# Substitutions in a minibinder against a Haloplanus Roadblock/LC7 protein

The binder covered a helical face of the Roadblock/LC7 domain-containing protein from Haloplanus, together with neighbouring loops. This surface offered a hydrophobic patch of valine, isoleucine, leucine and phenylalanine, bordered by a lysine and several acidic side chains. Every structure and outcome here was computed, and nothing was measured.

Target sequence: MEDAVDALVERYQGIAPDCLRVALWYEGDEHEVVFARDDVVETYSPEEFDAKVKQLVIEGLGDQPNQDQFRLYGEMNVVIRRFDNAIMVHFPREEFAGVAVTFDRDAAPSLDTLADVGIDALSAGETDQ

Starting binder: SNEMEFTEEDIRALEALAERAGRGDEEARERLFDLLHDILAARVGPDEARRIVRNFRQNGPEELYRQMTIFIKIMLPR

This is the structural model for those sequences.
């Protein structure tokens, strides 16, 4: 997980250097903030980051689609939440594992680009297929 | 600690029900889902809680126990 997220951060820094805010992974009860922009670090306490991770776990559990209703769409591989001031791109990997990345709204690449870059980086970090 | 953490009391109740549900106790299974819904609804609202519980319901007893064990560990106070 960590190596794939390091690669993901490098790719996002290449295409979105000034708008990348936070990148983290979680796996069970473990998590790591791999990148945090200085102004974001100043805004949030460690307790607030821990609460965000717990919320991401809960959101990932709720985001799983009903497999029968959407079976022809293929696998869901990314959830994007667009806020007034931020974009959150969430890659659920397993029931209790995932990667979350946030960006500023200003100057961000397209949502499709953010999704595709992240999916490709995470796939390259785990498997060639 | 934080608003997303589960209390120790809730954790103990979830653990006990999850273990019984994992052994095939259908009454414990339904009580587990009711309790989990109430705990989650207080944190993320009733609609999101319902979606999460629905996804847990899709598991057989042994997988439900495995998943609940992991989830409880994640939601423990730091």
């Amino acid at each position: 997980m960590e190596d794939a997220v390091d690669a993901l951060v490098e790719r996002y820094q290449g295409i979105a250097p000034d708008c990348l805010r936070v990148a983290l992974w979680y796996e069970g009860d473990e998590h790591e903030v791999v990148f945090a922009r200085d102004d974001v670090v100043e805004t949030y306490s460690p307790e607030e980051f821990d609460a965000k991770v717990k919320q991401l776990v809960i959101e990932g559990l709720g985001d799983q689609p009903n497999q029968d209703q959407f079976r022809l769409y293929g696998e869901m591989n990314v959830v994007i939440r667009r806020f007034d001031n931020a974009i959150m791109v969430h890659f659920p990997r397993e029931e209790f594992a995932g990667v979350a990345v946030t960006f500023d709204r200003d100057a961000a690449p397209s949502l499709d680009t953010l999704a595709d870059v992240g999916i490709d980086a995470l796939s390259a970090g785990e498997t060639d297929q | 600690s934080n608003e997303m953490e589960f209390t120790e009391e809730d954790i103990r109740a979830l653990e006990a029900l999850a273990e019984r549900a994992g052994r095939g106790d259908e009454e414990a299974r339904e009580r587990l889902f009711d309790l989990l819904h109430d705990i989650l609804a207080a944190r993320v609202g009733p609609d999101e809680a319902r979606r999460i519980v629905r996804n847990f319901r899709q598991n057989g007893p042994e997988e439900l126990y495995r998943q609940m064990t992991i989830f409880i560990k994640i939601m423990l106070p730091r």

In the 78-residue starting binder, helices 2, 3 and 4 gathered around target I58, with helices 3 and 4 also covering target L61 and F96. Both terminal loops lay near target D50. Each design was made from, and compared with, the best sequence so far, called the template.

1. E48Y left predicted affinity about the same. On binder helix 3, the glutamate had sat close to the like charge of target D63. Tyrosine instead hydrogen-bonded to target D63 and R81 and lay against E59 and G62. These contacts looked more favorable, and they did not explain the lack of a gain.

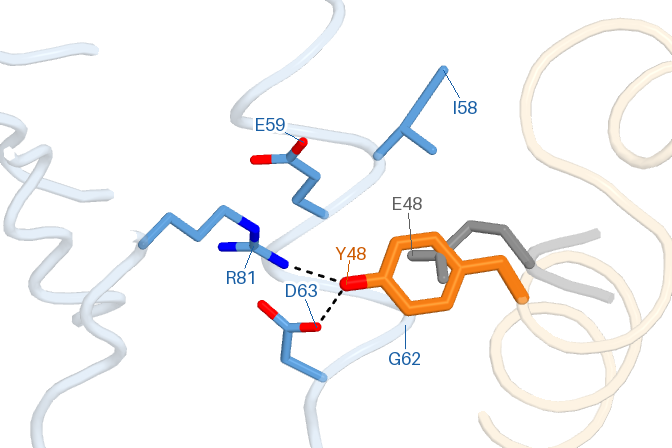
E48Y near target I58, E59, G62, D63 and R81, with the old side chain gray, the new one orange and target residues blue. These views use one predicted model apiece and draw its polar contacts as dashes; a bond that most other predictions lack is treated as absent in the text.

2. E48L with I70M raised computed binding, and this design became the template. Leucine replaced the carboxylate near target D63 with nonpolar contact to I58 and G62. On helix 4, methionine kept the contact with target F96 and also reached G28, while binder R51 gained a hydrogen bond to the target G62 backbone. Broader nonpolar coverage probably helped, though neither substitution could be credited alone.

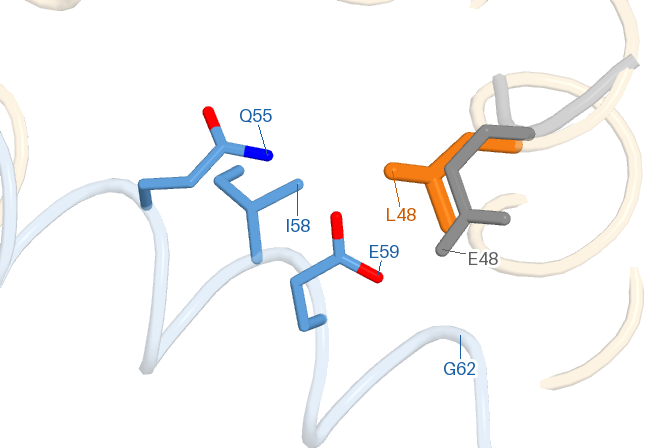
E48L beside target Q55, I58, E59 and G62.

3. F71G made predicted affinity far lower. The helix 4 phenylalanine had rested on target I58, L61 and F96, and with glycine the binder could not be placed reliably. Removing the side chain altogether may have both opened a cavity and loosened the helix, since glycine favors a flexible backbone.

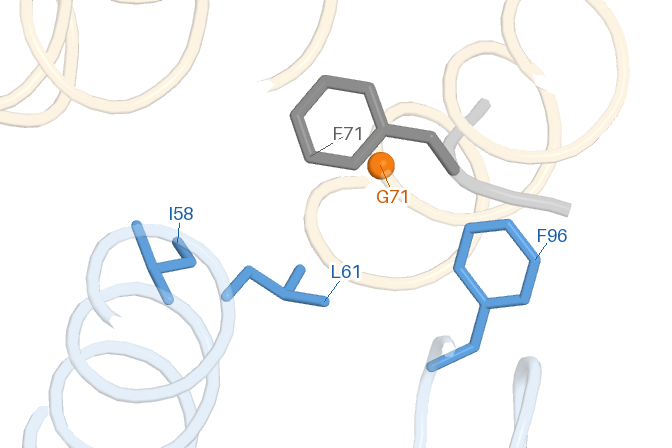
F71G with target I58, L61 and F96.

4. With R54A, computed binding was essentially unchanged. The helix 3 arginine had donated a hydrogen bond to the backbone of target Q64, whereas alanine made no lasting contact. That bond, to a loop at the edge of the site, was apparently dispensable.

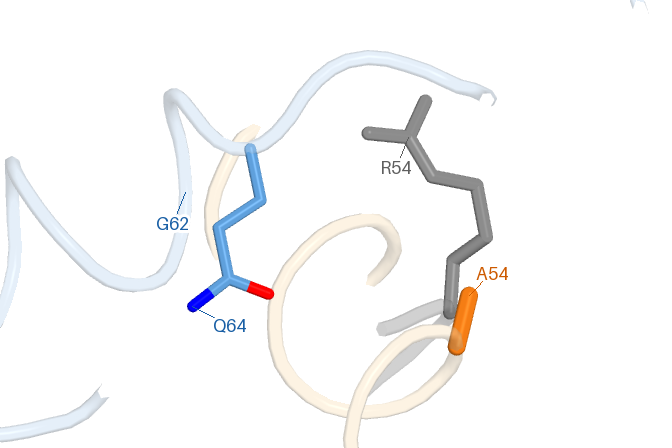
R54A near target G62 and Q64.

5. E5D and L76R together gave higher predicted affinity, and both entered the template. In the binder's N-terminal loop, glutamate had only leaned against target K54; the shorter aspartate formed a salt bridge with it, despite lying near target D50. Binder residue 76 hydrogen-bonded to the same lysine through its backbone before and after, and binder N2 gained a hydrogen bond to target D50. The salt bridge, the added positive charge near an acidic surface, or both may have contributed.

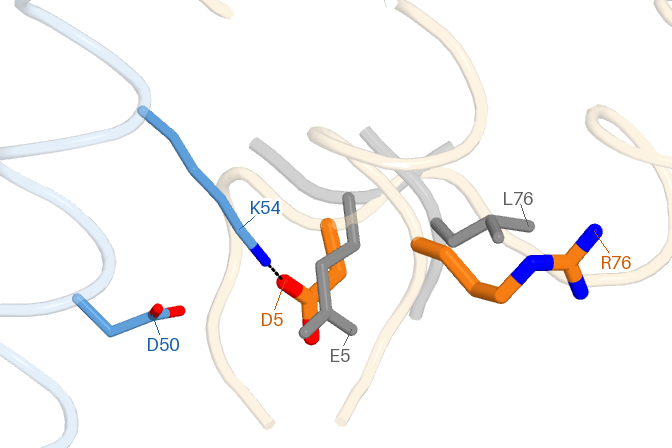
E5D and L76R around target D50 and K54.

6. M4L with R23A brought no clear change in computed binding. Leucine kept the methionine's contacts with target K54 and Q55 but exchanged A51 for I58. Binder F56 gained contact with target L61 and F96 while binder N2 lost its hydrogen bond, so gains and losses may have cancelled. Position 23, on binder helix 1, stayed out of steady contact either way.

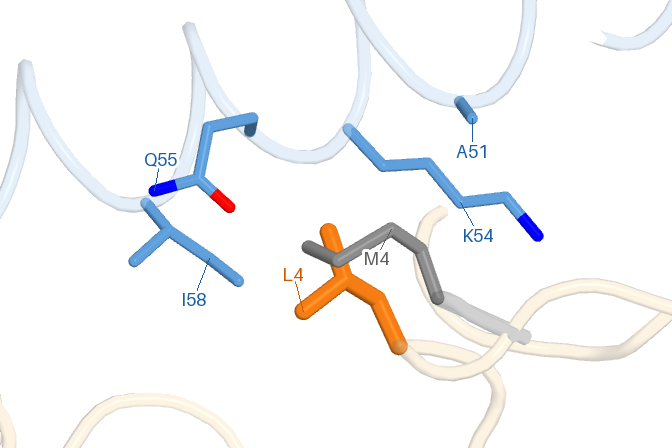
M4L alongside target A51, K54, Q55 and I58.

7. N2S with L48E sent computed binding down. Serine only grazed target A51 and lacked the asparagine's hydrogen bond to D50. Restoring glutamate at binder position 48 gave up the leucine's contacts with target I58 and G62 and returned a negative charge to the vicinity of D63. Either change could have accounted for the drop.

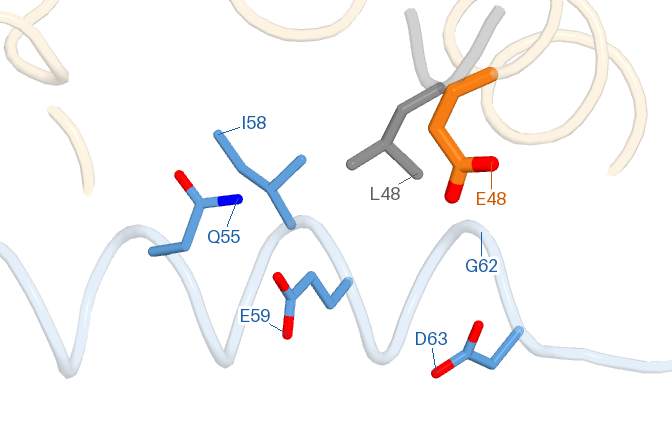
L48E with target Q55, I58, E59, G62 and D63.

8. Predicted affinity was much lower with D5E and M70Y. Glutamate lost the salt bridge to target K54 while remaining near the like charge of D50. Tyrosine touched target G28 and F96 as methionine had, but binder I74 lost contact with target D29. The missing ion pair and a stiffer, bulkier ring against the target loops were both plausible costs, and this design could not separate them.

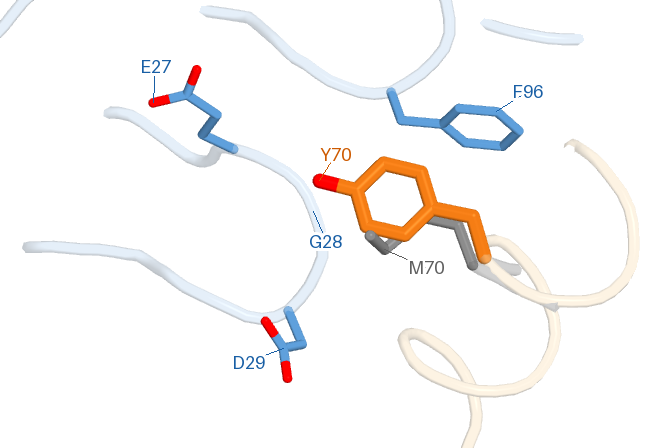
M70Y beside target E27, G28, D29 and F96.

9. N2W lowered predicted affinity. Asparagine had hydrogen-bonded to target D50 and touched A51, whereas tryptophan found no stable partner on the target. This suggested that a compact amide suited the polar rim better than a large aromatic group.

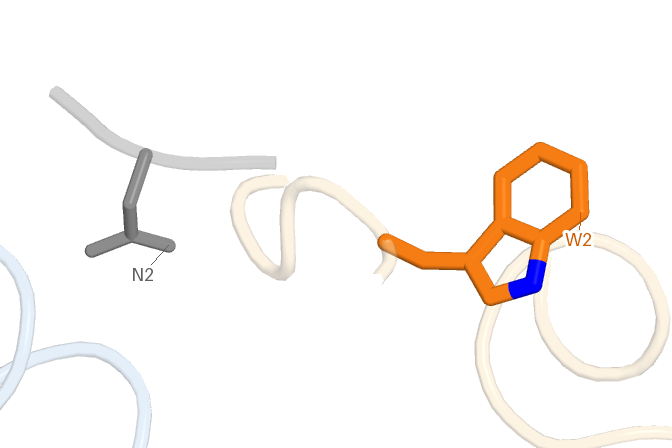
N2W, with the old binder laid onto the new pose and no target residue near enough to draw.

10. Computed binding went down with M4L and R51Y. Leucine again traded target A51 for I58, and binder N2 again lost its hydrogen bond. On helix 3, tyrosine merely brushed target L61 and G62, without the arginine's bond to the G62 backbone. Since M4L had been tolerated in design 6, R51Y was the likelier cause, although it was not tested alone.

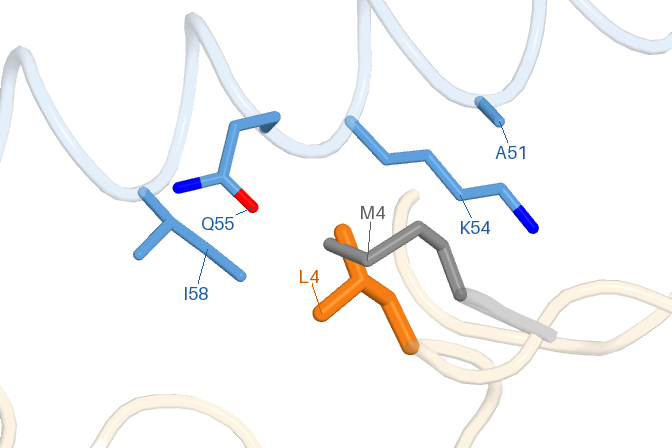
M4L near target A51, K54, Q55 and I58.

11. M75D drove computed binding sharply down. The helix 4 methionine had lain across target K54 and I58, but aspartate scarcely reached I58 and formed no salt bridge with the lysine. The binder shifted, and its N2 and M4 lost contacts. A short, charged side chain was probably a poor substitute where a long nonpolar one had covered the target.

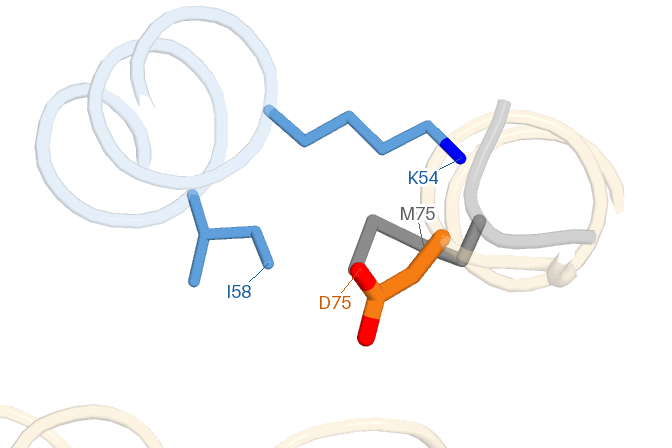
M75D with target K54 and I58.

12. I52V gave far higher predicted affinity and was carried into the template. Valine touched the same target residues as isoleucine, I58 and L61, but new contacts appeared around it: binder L40 with target I58, binder L48 with target E59, and binder R51 with target G62. Trimming one carbon from this helix 3 side chain may have let helices 2 and 3 settle more closely against the target helix.

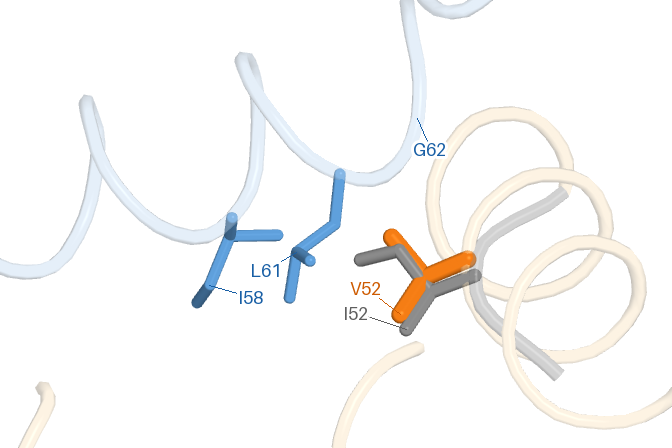
I52V among target I58, L61 and G62.

13. S1N with F71V left predicted affinity roughly level. Either residue at the binder's N terminus only skimmed target E47. Valine kept target F96 but lost the ring's contacts with V57, I58 and L61. Elsewhere, binder V44 reached target Q55 and binder R66 formed a salt bridge with target E95, perhaps offsetting the loss. Unlike glycine, valine still supplied some nonpolar bulk.

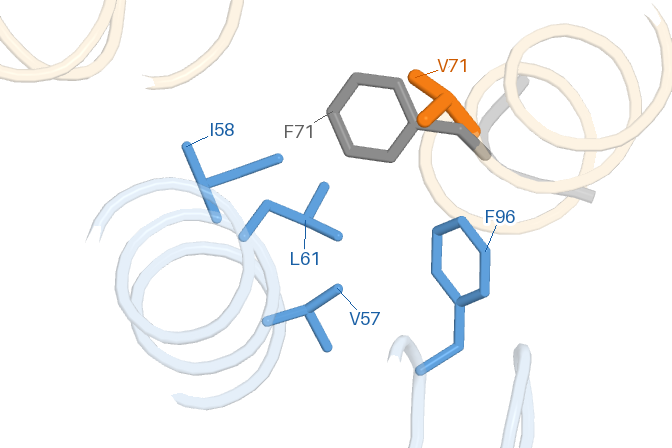
F71V beside target V57, I58, L61 and F96.

14. V44E with R51Y made predicted affinity lower. On helix 2, glutamate exchanged the valine's contact with target I58 for a hydrogen bond to Q55. Tyrosine stayed against target G62 but lost the backbone hydrogen bond, and binder N2 and R78 lost bonds too. Both designs containing R51Y had thus declined, which pointed to the arginine without excluding a cost from V44E.

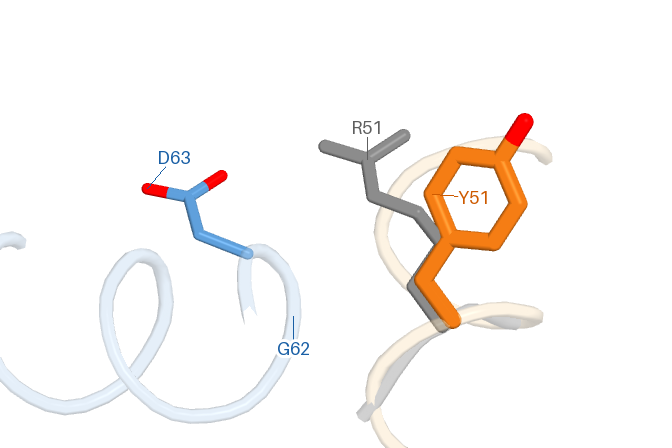
R51Y next to target G62 and D63.

15. Computed binding held steady with N55S. The helix 3 asparagine had hydrogen-bonded to the backbone of target L61, which the shorter serine hardly reached. Like the bond from binder R54, this one seemed to add little, perhaps because water could take its place.

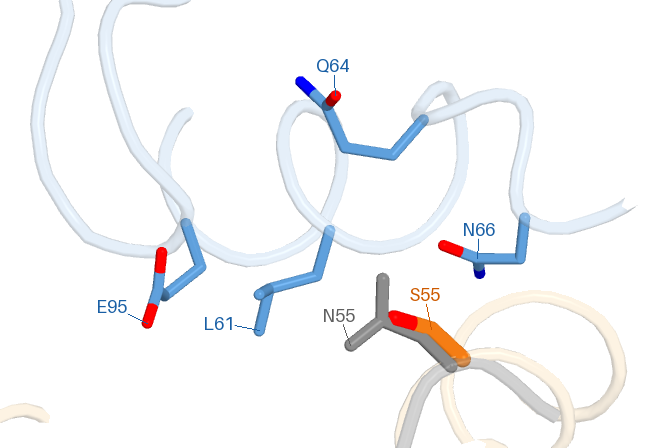
N55S with target L61, Q64, N66 and E95.

16. With V44E and I74T, computed binding fell steeply. Glutamate again bonded to target Q55, this time retaining contact with I58. On helix 4, isoleucine had spanned target G28, D29, V57 and F96; threonine kept V57 and hydrogen-bonded to the G28 backbone. Binder N2 and M4 also lost contacts. The new polar bonds apparently could not repay the lost packing, although the share due to each substitution remained uncertain.

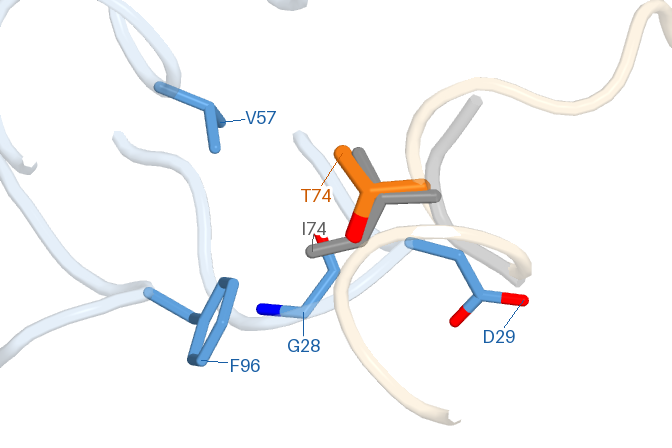
I74T among target G28, D29, V57 and F96.

17. R51E with N55H left predicted affinity far lower. The original residues had hydrogen-bonded to the backbone of target G62 and L61, respectively, and the variant had no dependable pose from which to read new contacts. Glutamate could not donate the arginine's bond and may have been repelled by target D63, while histidine may have been too bulky where serine had fitted.

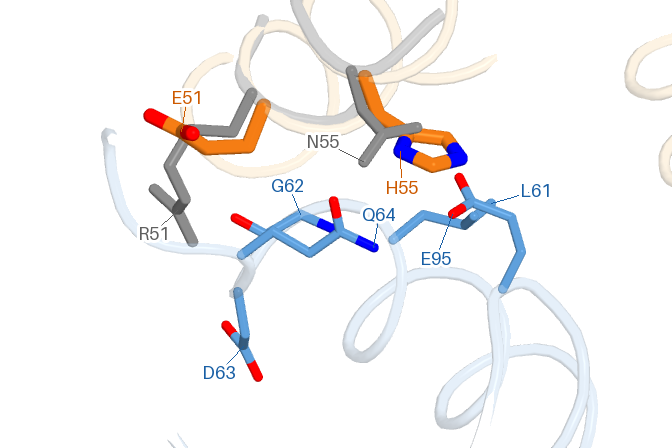
R51E and N55H laid onto the earlier design's pose, near target L61, G62, D63, Q64 and E95.

18. F71V alone kept computed binding about where it was. As in design 13, valine retained only target F96 among the ring's partners, while binder V44 gained target Q55 and binder R66 paired with target E95. The tolerance for valine therefore did not depend on S1N.

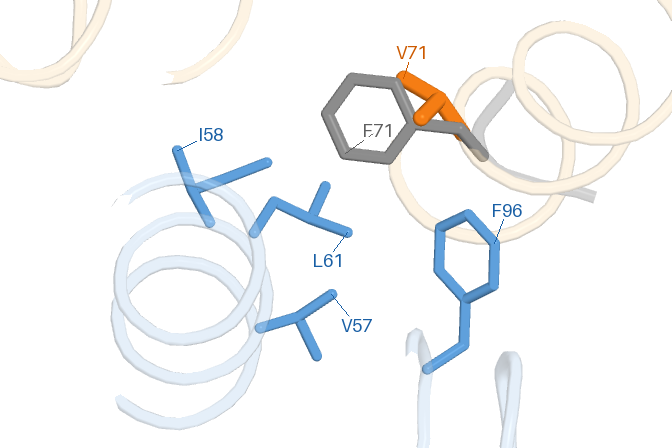
F71V with target V57, I58, L61 and F96.

19. M4I with F71L produced much the same predicted affinity. Isoleucine preserved the methionine's contacts with target A51, K54 and Q55. Leucine made only glancing contact with target L61 and F96, and binder K73 lost its salt bridge to target D29. The additional contacts of binder V44 and R66 reappeared and may again have compensated for the missing ring.

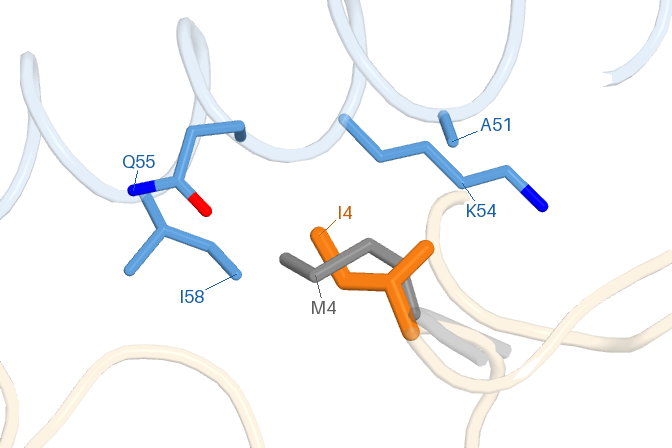
M4I beside target A51, K54, Q55 and I58.

The best overall was design 12, which carried E5D, E48L, I52V, I70M and L76R. Its predicted affinity was far higher than that of the starting binder, and its interface was modelled with confidence.

Final binder: SNEMDFTEEDIRALEALAERAGRGDEEARERLFDLLHDILAARVGPDLARRVVRNFRQNGPEELYRQMTMFIKIMRPR

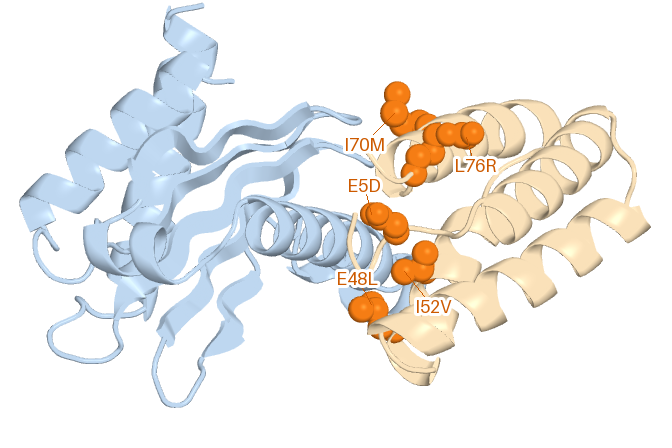
The whole final complex, with the target pale blue, the binder pale orange and side chains that differ from the start as orange spheres.

The predictions favored closely fitted nonpolar side chains over target V57, I58, L61 and F96, supplied by binder L40, V44, L48, V52, F56, M70, F71, I74 and M75. Single substitutions gave the clearest evidence for valine over isoleucine at binder position 52 and methionine over aspartate at 75. Support for L48, M70 and I74 came from paired changes. Binder position 71 accepted phenylalanine, valine or leucine, and position 4 accepted methionine, leucine or isoleucine.

Around that core, the predictions favored specific polar partners: binder N2 for target D50 and, less certainly, binder D5 and R76 beside target K54 and binder R51 for the target G62 backbone. The hydrogen bonds from binder positions 54 and 55 were each expendable. The changes to avoid in the binder were glycine at 71, aspartate at 75 and tryptophan at 2, and probably also glutamate at 48 or 51 near target D63, tyrosine at 51 or 70, and polar replacements for V44 or I74.